The target is the RNA polymerase subunit sigma-70 from Mycobacterium.

Target sequence: MTASRVGAPDPGLVEVLAGARTIALNFWNADEFDIYDCLRRSWYVREMPIALAAVLRATRRAVPGGDLYAVNDAEGCTAQRIAEVFNVAIAKVLQAQRKSGTQVAGAAKSVPFTGGGGR

Starting nanobody, numbered sequentially along the chain: EVQLVESGGGVVQPGGSLRLSCAASGFPLSDYPMYWYRQAAGIERELIAAILRKGNTNYVDSVKGRFTISRDNSENTMYLQMNSLRAEDTGLYYCARQNSRERREPRYEGGISWGQGTLVTVSS

Backbone model:
Amino acid sequence: MTASRVGAPDPGLVEVLAGARTIALNFWNADEFDIYDCLRRSWYVREMPIALAAVLRATRRAVPGGDLYAVNDAEGCTAQRIAEVFNVAIAKVLQAQRKSGTQVAGAAKSVPFTGGGGR
Amino acid sequence: EVQLVESGGGVVQPGGSLRLSCAASGFPLSDYPMYWYRQAAGIERELIAAILRKGNTNYVDSVKGRFTISRDNSENTMYLQMNSLRAEDTGLYYCARQNSRERREPRYEGGISWGQGTLVTVSS
């Protein structure tokens, strides 16, 4: 049973969130380039099999009640506020990774994506 | 069928200029936000410029002031004017369109349409 440890964080999750943070700092606009656009633009360029739903769930955990529209549409919202949502999301993902599993020391060869199964 | 075809790439010396074109077919270019990405060897694609439906433009800091995104709706073509080129601008440049006009809902279907890319090489 290779998947018996369900719940381990996907390694690509932090990378997508970090890319979204960078996109937010440069492109965010409440009307035409919102927090979901930041996520999608980062997510589309990743060639990893991470689901958009997982990225959205991680982002929603960074705001009260998971209401991303409330944060995005708040009067006075800024690109920096949106970038901070992604910072909080990243921090929570990293904390969950530390709690849910032994991080393999070295992390060199045991990464599921790079260690690859056959096809 | 949606098609995006980039052109205008080439070899240029540092400080030089190039103008990239993205000819779109199968949809009116003005109905969608449009994007330029670039990809250097060994790096994931980077969003560098956007032109939004209302005509507003955005740029990543590393190209701001040097690159200008624009469109000609009558020719259904998007452009990227690149000035003051640097070695770090070397890469494959893609135009892109989000497949859905709707931007807000996370459940919107579709992905992104890419062109094939056009290569820009900045070298002495």
């Amino acid at each position: 049973m290779t998947a018996s440890r369900v719940g381990a964080p996907d390694p690509g999750l932090v990378e997508v969130l970090a890319g979204a943070r960078t996109i937010a700092l440069n492109f965010w606009n409440a009307d035409e380039f919102d927090i979901y656009d930041c996520l999608r633009r980062s997510w589309y360029v990743r060639e990893m099999p991470i689901a958009l739903a997982a990225v959205l769930r991680a982002t929603r955990r960074a705001v009260p009640g998971g209401d991303l529209y409330a944060v995005n549409d708040a009067e006075g919202c800024t690109a920096q506020r949106i970038a901070e949502v992604f910072n909080v999301a990243i921090a929570k993902v990293l904390q969950a990774q530390r709690k849910s599993g032994t991080q393999v020391a070295g992390a060199a060869k045991s990464v599921p994506f790079t260690g690859g199964g056959g096809r | 069928e949606v098609q995006l075809v980039e052109s205008g790439g080439g070899v240029v010396q540092p400080g030089g200029s190039l103008r990239l074109s993205c000819a779109a077919s199968g949809f009116p270019l003005s109905d969608y936000p449009m994007y330029w990405y670039r990809q250097a060897a060994g790096i994931e694609r980077e969003l560098i410029a956007a032109i939004l439906r209302k005509g507003n433009t955005n740029y990543v800091d590393s190209v701001k002031g040097r690159f200008t995104i624009s469109r000609d709706n009558s020719e259904n073509t998007m452009y990227l004017q690149m000035n003051s080129l640097r070695a770090e601008d070397t890469g494959l440049y893609y135009c892109a369109r989000q497949n859905s006009r709707e931007r807000r809902e996370p459940r919107y279907e579709g992905g992104i349409s890419w062109g094939q890319g056009t290569l820009v090489t900045v070298s002495s």

Every structure and binding outcome here is a computational prediction rather than a measurement.

We begin with Lys54→Ser in the binder's CDR2, which is predicted to enhance affinity over the starting design. The lysine rests against the target's Glu32, whereas the serine hydrogen-bonds to it, as does the binder's nearby Asn56. A short polar side chain seems to suit this glutamate, even though the binder's Tyr37 loses its hydrogen bond to target Arg41. This design becomes the baseline, the best so far, on which we build.

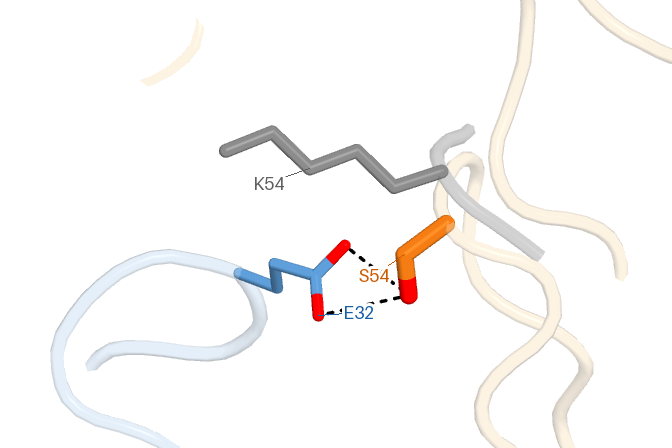
Lys54→Ser beside target Glu32, with the old side chain in gray, the new one in orange and the target's residues in blue. These views use one predicted model apiece and draw its polar contacts as dashes; the text goes by what most predictions agree on, which may be fewer bonds.

Next we evaluate Ile112→Val in CDR3, which neither helps nor hurts predicted binding. Both side chains lie against the target's Tyr44, so isoleucine's extra carbon appears to add little. The baseline keeps isoleucine.

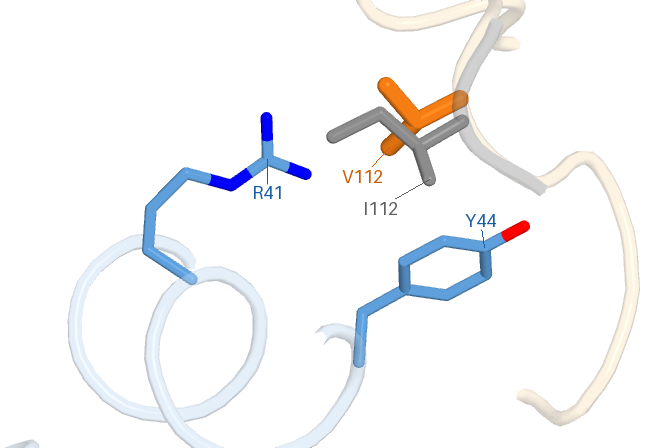
Ile112→Val with target Arg41 and Tyr44.

With Tyr35→Trp + Arg104→His, the binder is expected to bind less readily. In CDR1, Tyr35 hydrogen-bonds to the target's Arg41; tryptophan sits against that arginine and target Phe33 but makes no such bond. In CDR3, Arg104 forms salt bridges with the target's Asp34 and Asp73 and contacts its Tyr69, while the shorter, mostly neutral histidine only grazes Tyr69. Either mutation could be responsible, and we keep neither.

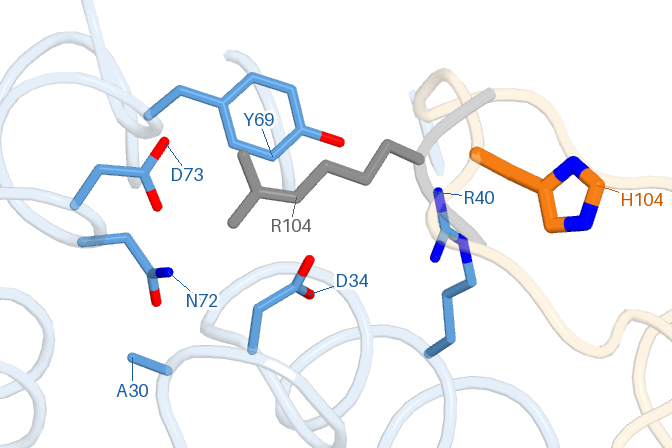
Arg104→His among target residues including Asp34, Tyr69 and Asp73.

If we introduce Arg103→Pro + Ile112→Leu into CDR3, binding is predicted to improve. Arg103 gives up a salt bridge to the target's Asp34 and a hydrogen bond to the backbone of its Asp31, and proline only skims that acidic stretch. Leu112 keeps the contact with target Tyr44 and also reaches target Arg41. Proline may stiffen the loop, or leucine may fit better, but we cannot separate their effects. Both enter the baseline.

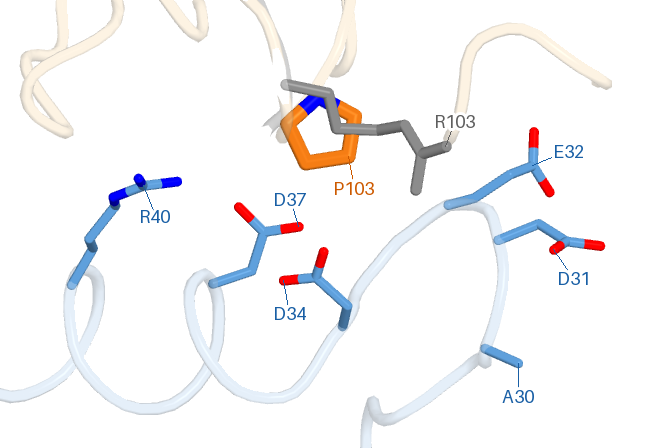
Arg103→Pro near target Asp31, Glu32, Asp34, Asp37 and Arg40.

Asn58→Trp in CDR2, compared with that baseline, is predicted to reduce affinity sharply. Asparagine lies against the target's Phe27. With tryptophan, the complex cannot be modelled reliably, so we have no new contacts to inspect, though the large ring may simply lack room. We set it aside.

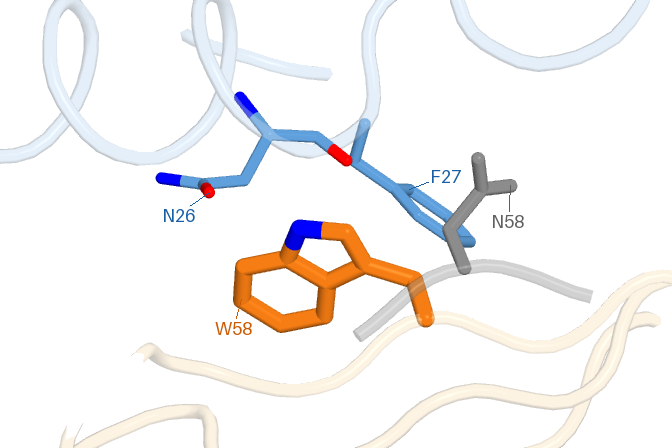
Asn58→Trp with target Asn26 and Phe27.

We then test Leu52→Tyr, also in CDR2, which leaves predicted binding about the same. Leucine touches the target's Glu32, and tyrosine extends that contact to Phe33. Elsewhere, some contacts form while others vanish, including hydrogen bonds from the binder's Ser54 backbone and Lys64. The gains and losses may cancel, and the baseline stands.

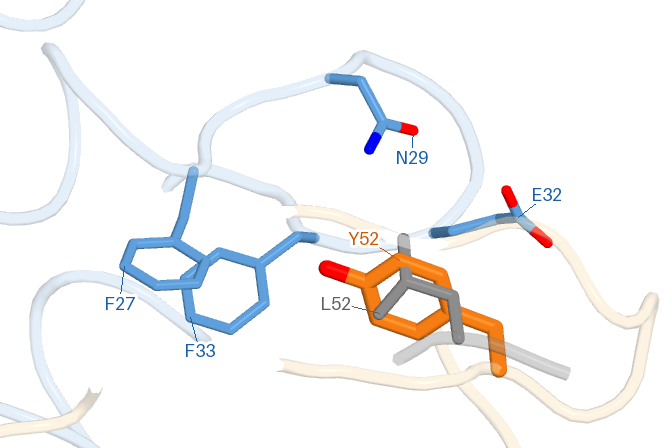
The binder's Leu52→Tyr with target Phe27, Asn29, Glu32 and Phe33.

Carrying Gln98→Tyr in CDR3, the binder is expected to bind far less readily. Glutamine only brushes the target's Asp37 and Arg41. Tyrosine settles against Arg41, which gains a hydrogen bond from the binder's Tyr35 but loses contact with its Leu112. The ring may crowd this spot, although the contacts hardly explain so large a drop. Glutamine stays.

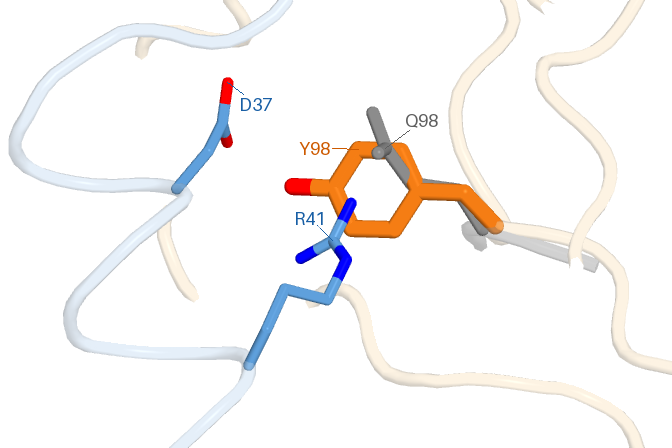
Gln98→Tyr with target Asp37 and Arg41.

If we put in Tyr35→Trp + Leu112→Phe, predicted binding weakens greatly. In the baseline, both positions touch the target's Arg41, with Tyr35 also against target Phe33 and Leu112 against target Tyr44. The mutant yields no trustworthy bound structure. Two larger side chains around one arginine may be too much, but we cannot blame either alone, and both are dropped.

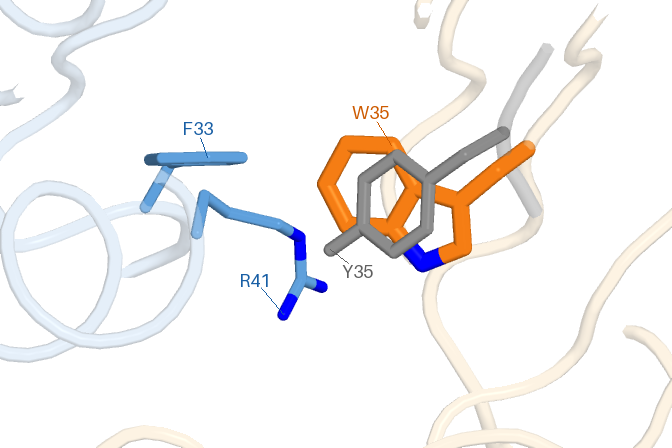
Tyr35→Trp with target Phe33 and Arg41.

Asn56→Arg in CDR2 is predicted to preserve the baseline's affinity. Asparagine makes only light contact with the target's Glu32 here, while arginine forms a salt bridge with it and leans on target Asn29. The cost of desolvating and ordering a long charged side chain may offset that gain. We keep asparagine.

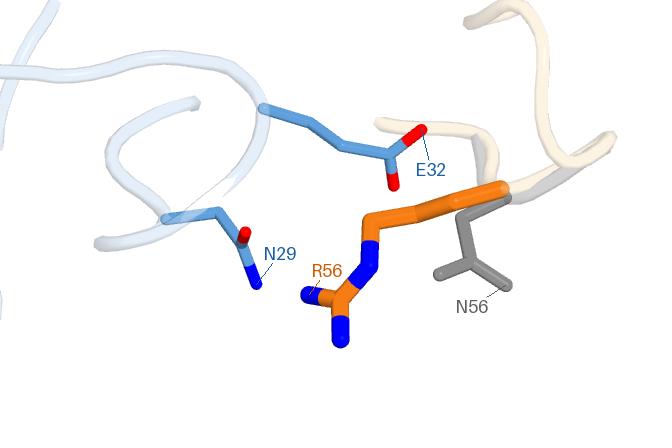
Asn56→Arg with target Asn29 and Glu32.

Now we evaluate Tyr35→Leu in CDR1, which hurts predicted binding. Tyrosine spans the target's Phe33 and Arg41, but leucine holds on to Arg41 alone. A flat ring seems better shaped to meet both an aromatic neighbor and an arginine, so tyrosine remains.

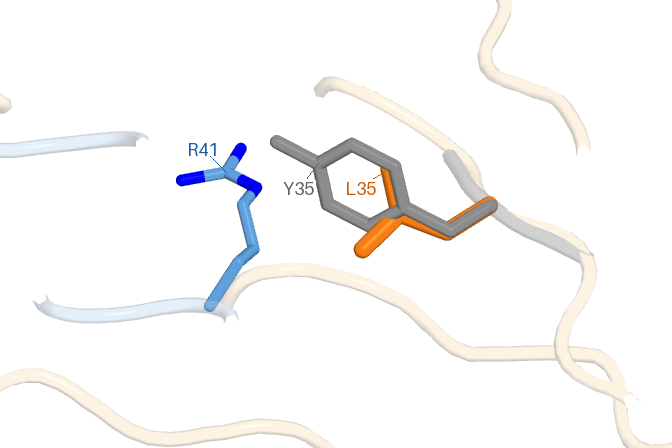
Tyr35→Leu beside target Arg41, with the old binder laid onto the new pose.

Given Arg104→Asn in CDR3, the binder is expected to bind less readily. The salt bridges to the target's Asp34 and Asp73 disappear, and asparagine scarcely reaches target Arg40 and Tyr69. As with the earlier histidine, the replacement probably lacks the length and charge to serve two aspartates. Arginine stays.

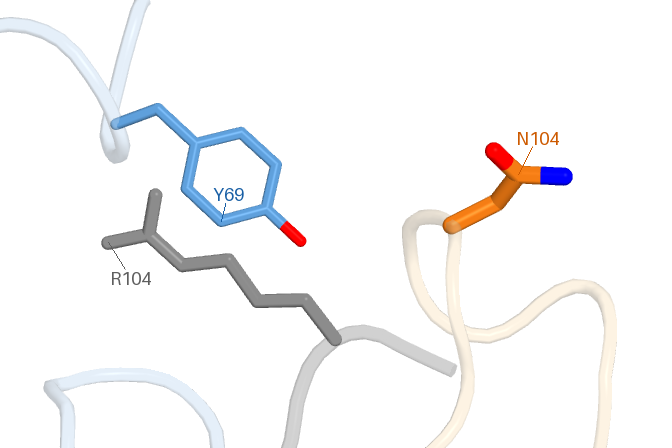
Arg104→Asn beside target Tyr69, with the old binder superimposed on the new pose.

If we introduce Asn58→Gly into CDR2, binding is predicted to improve. Asparagine's contact with the target's Phe27 fades to a light touch, while the binder's Leu52 gains contact with target Phe33. Taken with the tryptophan result, this suggests a tight spot where removing a side chain lets the loop settle. Gly58 joins the baseline.

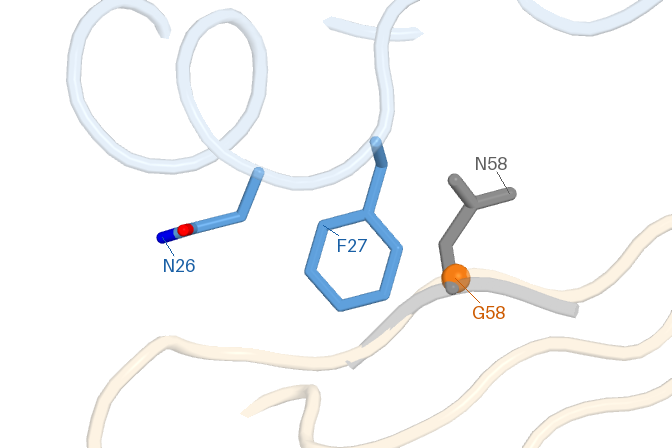
Asn58→Gly with target Asn26 and Phe27.

Against this new baseline, Pro106→Lys in CDR3 is predicted to reduce affinity severely. Neither residue makes a lasting contact with the target, so direct contacts do not explain the result. Proline may hold the loop in a useful shape, and we retain it.

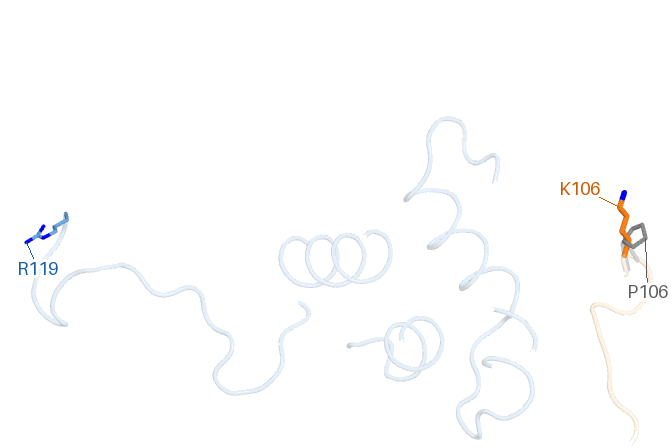
Pro106→Lys with target Arg119.

We next test Glu109→Pro in the same loop, which harms computed binding. Glutamate rests on the target's Leu52, while proline only skirts that residue and the target's Arg40, Trp43 and Tyr44. The loss may reflect looser packing or a backbone constraint that suits this position poorly. The baseline is unchanged.

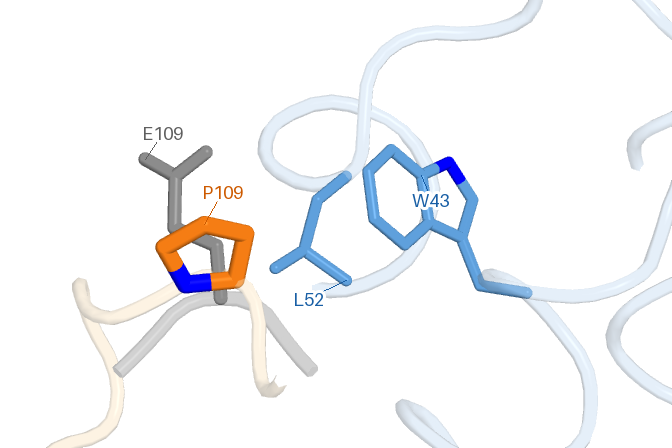
Glu109→Pro with target Trp43 and Leu52.

With Tyr35→Leu again, now alongside Gly58, the binder is expected to bind far less readily. Leucine makes only glancing contact with the target's Phe33 and Arg41, both of which tyrosine covers, and the binder's Asn56 loses its hydrogen bond to target Glu32. Two backgrounds now point to the value of the tyrosine ring, and we keep it.

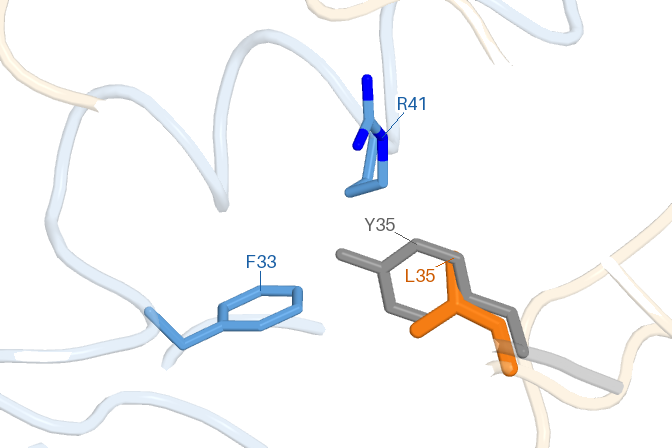
Tyr35→Leu with target Phe33 and Arg41.

If Gly110→Lys goes into CDR3, predicted binding weakens. Lysine preserves glycine's backbone hydrogen bond to the target's Arg41 and adds a salt bridge to its Asp37. However, it also brings positive charge close to target Arg40, against which the binder's Tyr108 no longer packs. Repulsion or crowding may outweigh the new bridge, so we leave it out.

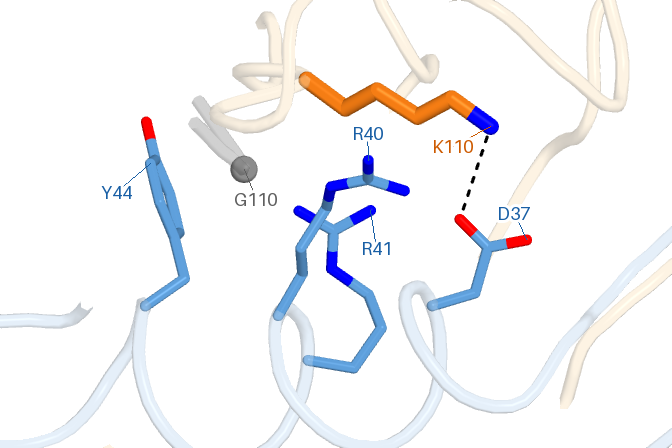
Gly110→Lys with target Asp37, Arg40, Arg41 and Tyr44.

Gly110→Ser, compared with the baseline, is also predicted to reduce affinity. The backbone hydrogen bond to target Arg41 goes, and the binder's Tyr108 again loses its packing against target Arg40. Serine is small and neutral, so charge cannot explain both results. More likely, even a small side chain disturbs this part of the loop. Glycine stays.

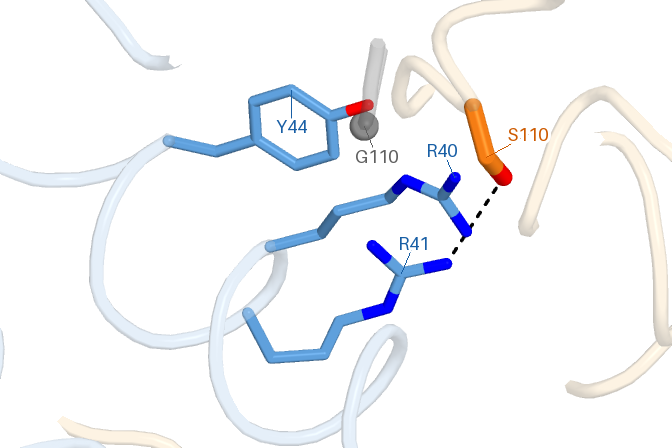
Gly110→Ser with target Arg40, Arg41 and Tyr44.

We evaluate Leu112→Met in CDR3, which hurts predicted binding badly. Methionine still lies against the target's Arg41 and Tyr44, but the backbone hydrogen bond to Tyr44 is lost. The binder also loses Gly110's bond to Arg41 and Tyr108's packing against target Arg40. A branched side chain may seat the loop better than flexible methionine, and we keep leucine.

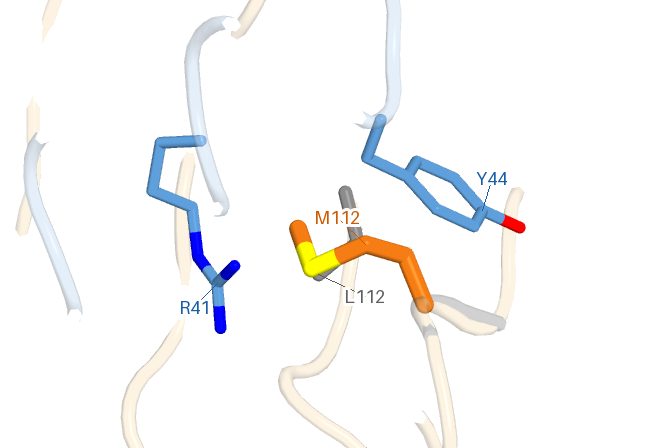
Leu112→Met with target Arg41 and Tyr44.

The best design in this series therefore carries Lys54→Ser + Asn58→Gly + Arg103→Pro + Ile112→Leu. It is predicted to bind far better than the start, and its interface is modelled with confidence.

Its sequence is: EVQLVESGGGVVQPGGSLRLSCAASGFPLSDYPMYWYRQAAGIERELIAAILRSGNTGYVDSVKGRFTISRDNSENTMYLQMNSLRAEDTGLYYCARQNSREPREPRYEGGLSWGQGTLVTVSS

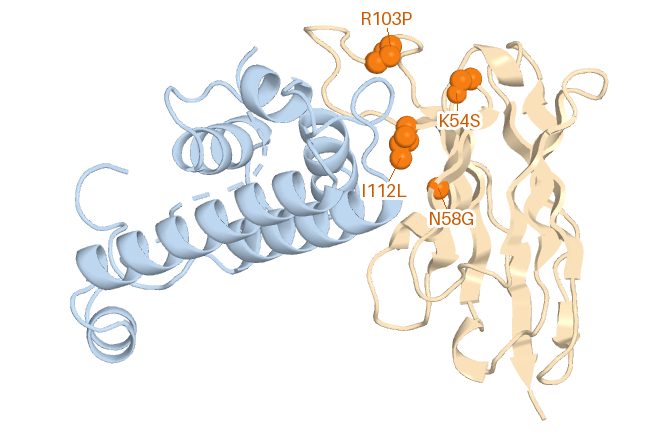
The whole final complex, with the target in pale blue, the binder in pale orange and the side chains that differ from the start as orange spheres.

So what does this target want from a binder? Around its Phe33, Arg41 and Tyr44, the predictions favor tyrosine at binder position 35 and a branched aliphatic side chain at 112, leucine in our best design. Its Asp34 and Asp73 favor the long, positive Arg104. In CDR2, the predictions prefer a short hydrogen-bonding serine at 54, facing target Glu32, and glycine at 58, beside target Phe27. They also favor keeping the binder's Pro106, Glu109 and Gly110, probably in part for the shape of CDR3. Framework contacts with the target's Phe27, Val45 and Arg46 extend the interface, though no mutation here tests them.

The predictions argue against bulky rings at binder positions 58 and 98, leucine at 35, methionine at 112, a short neutral residue at 104 and adding a side chain at 110. They also show that a new salt bridge or an extra contact need not help, so each is best judged together with what the neighboring residues lose.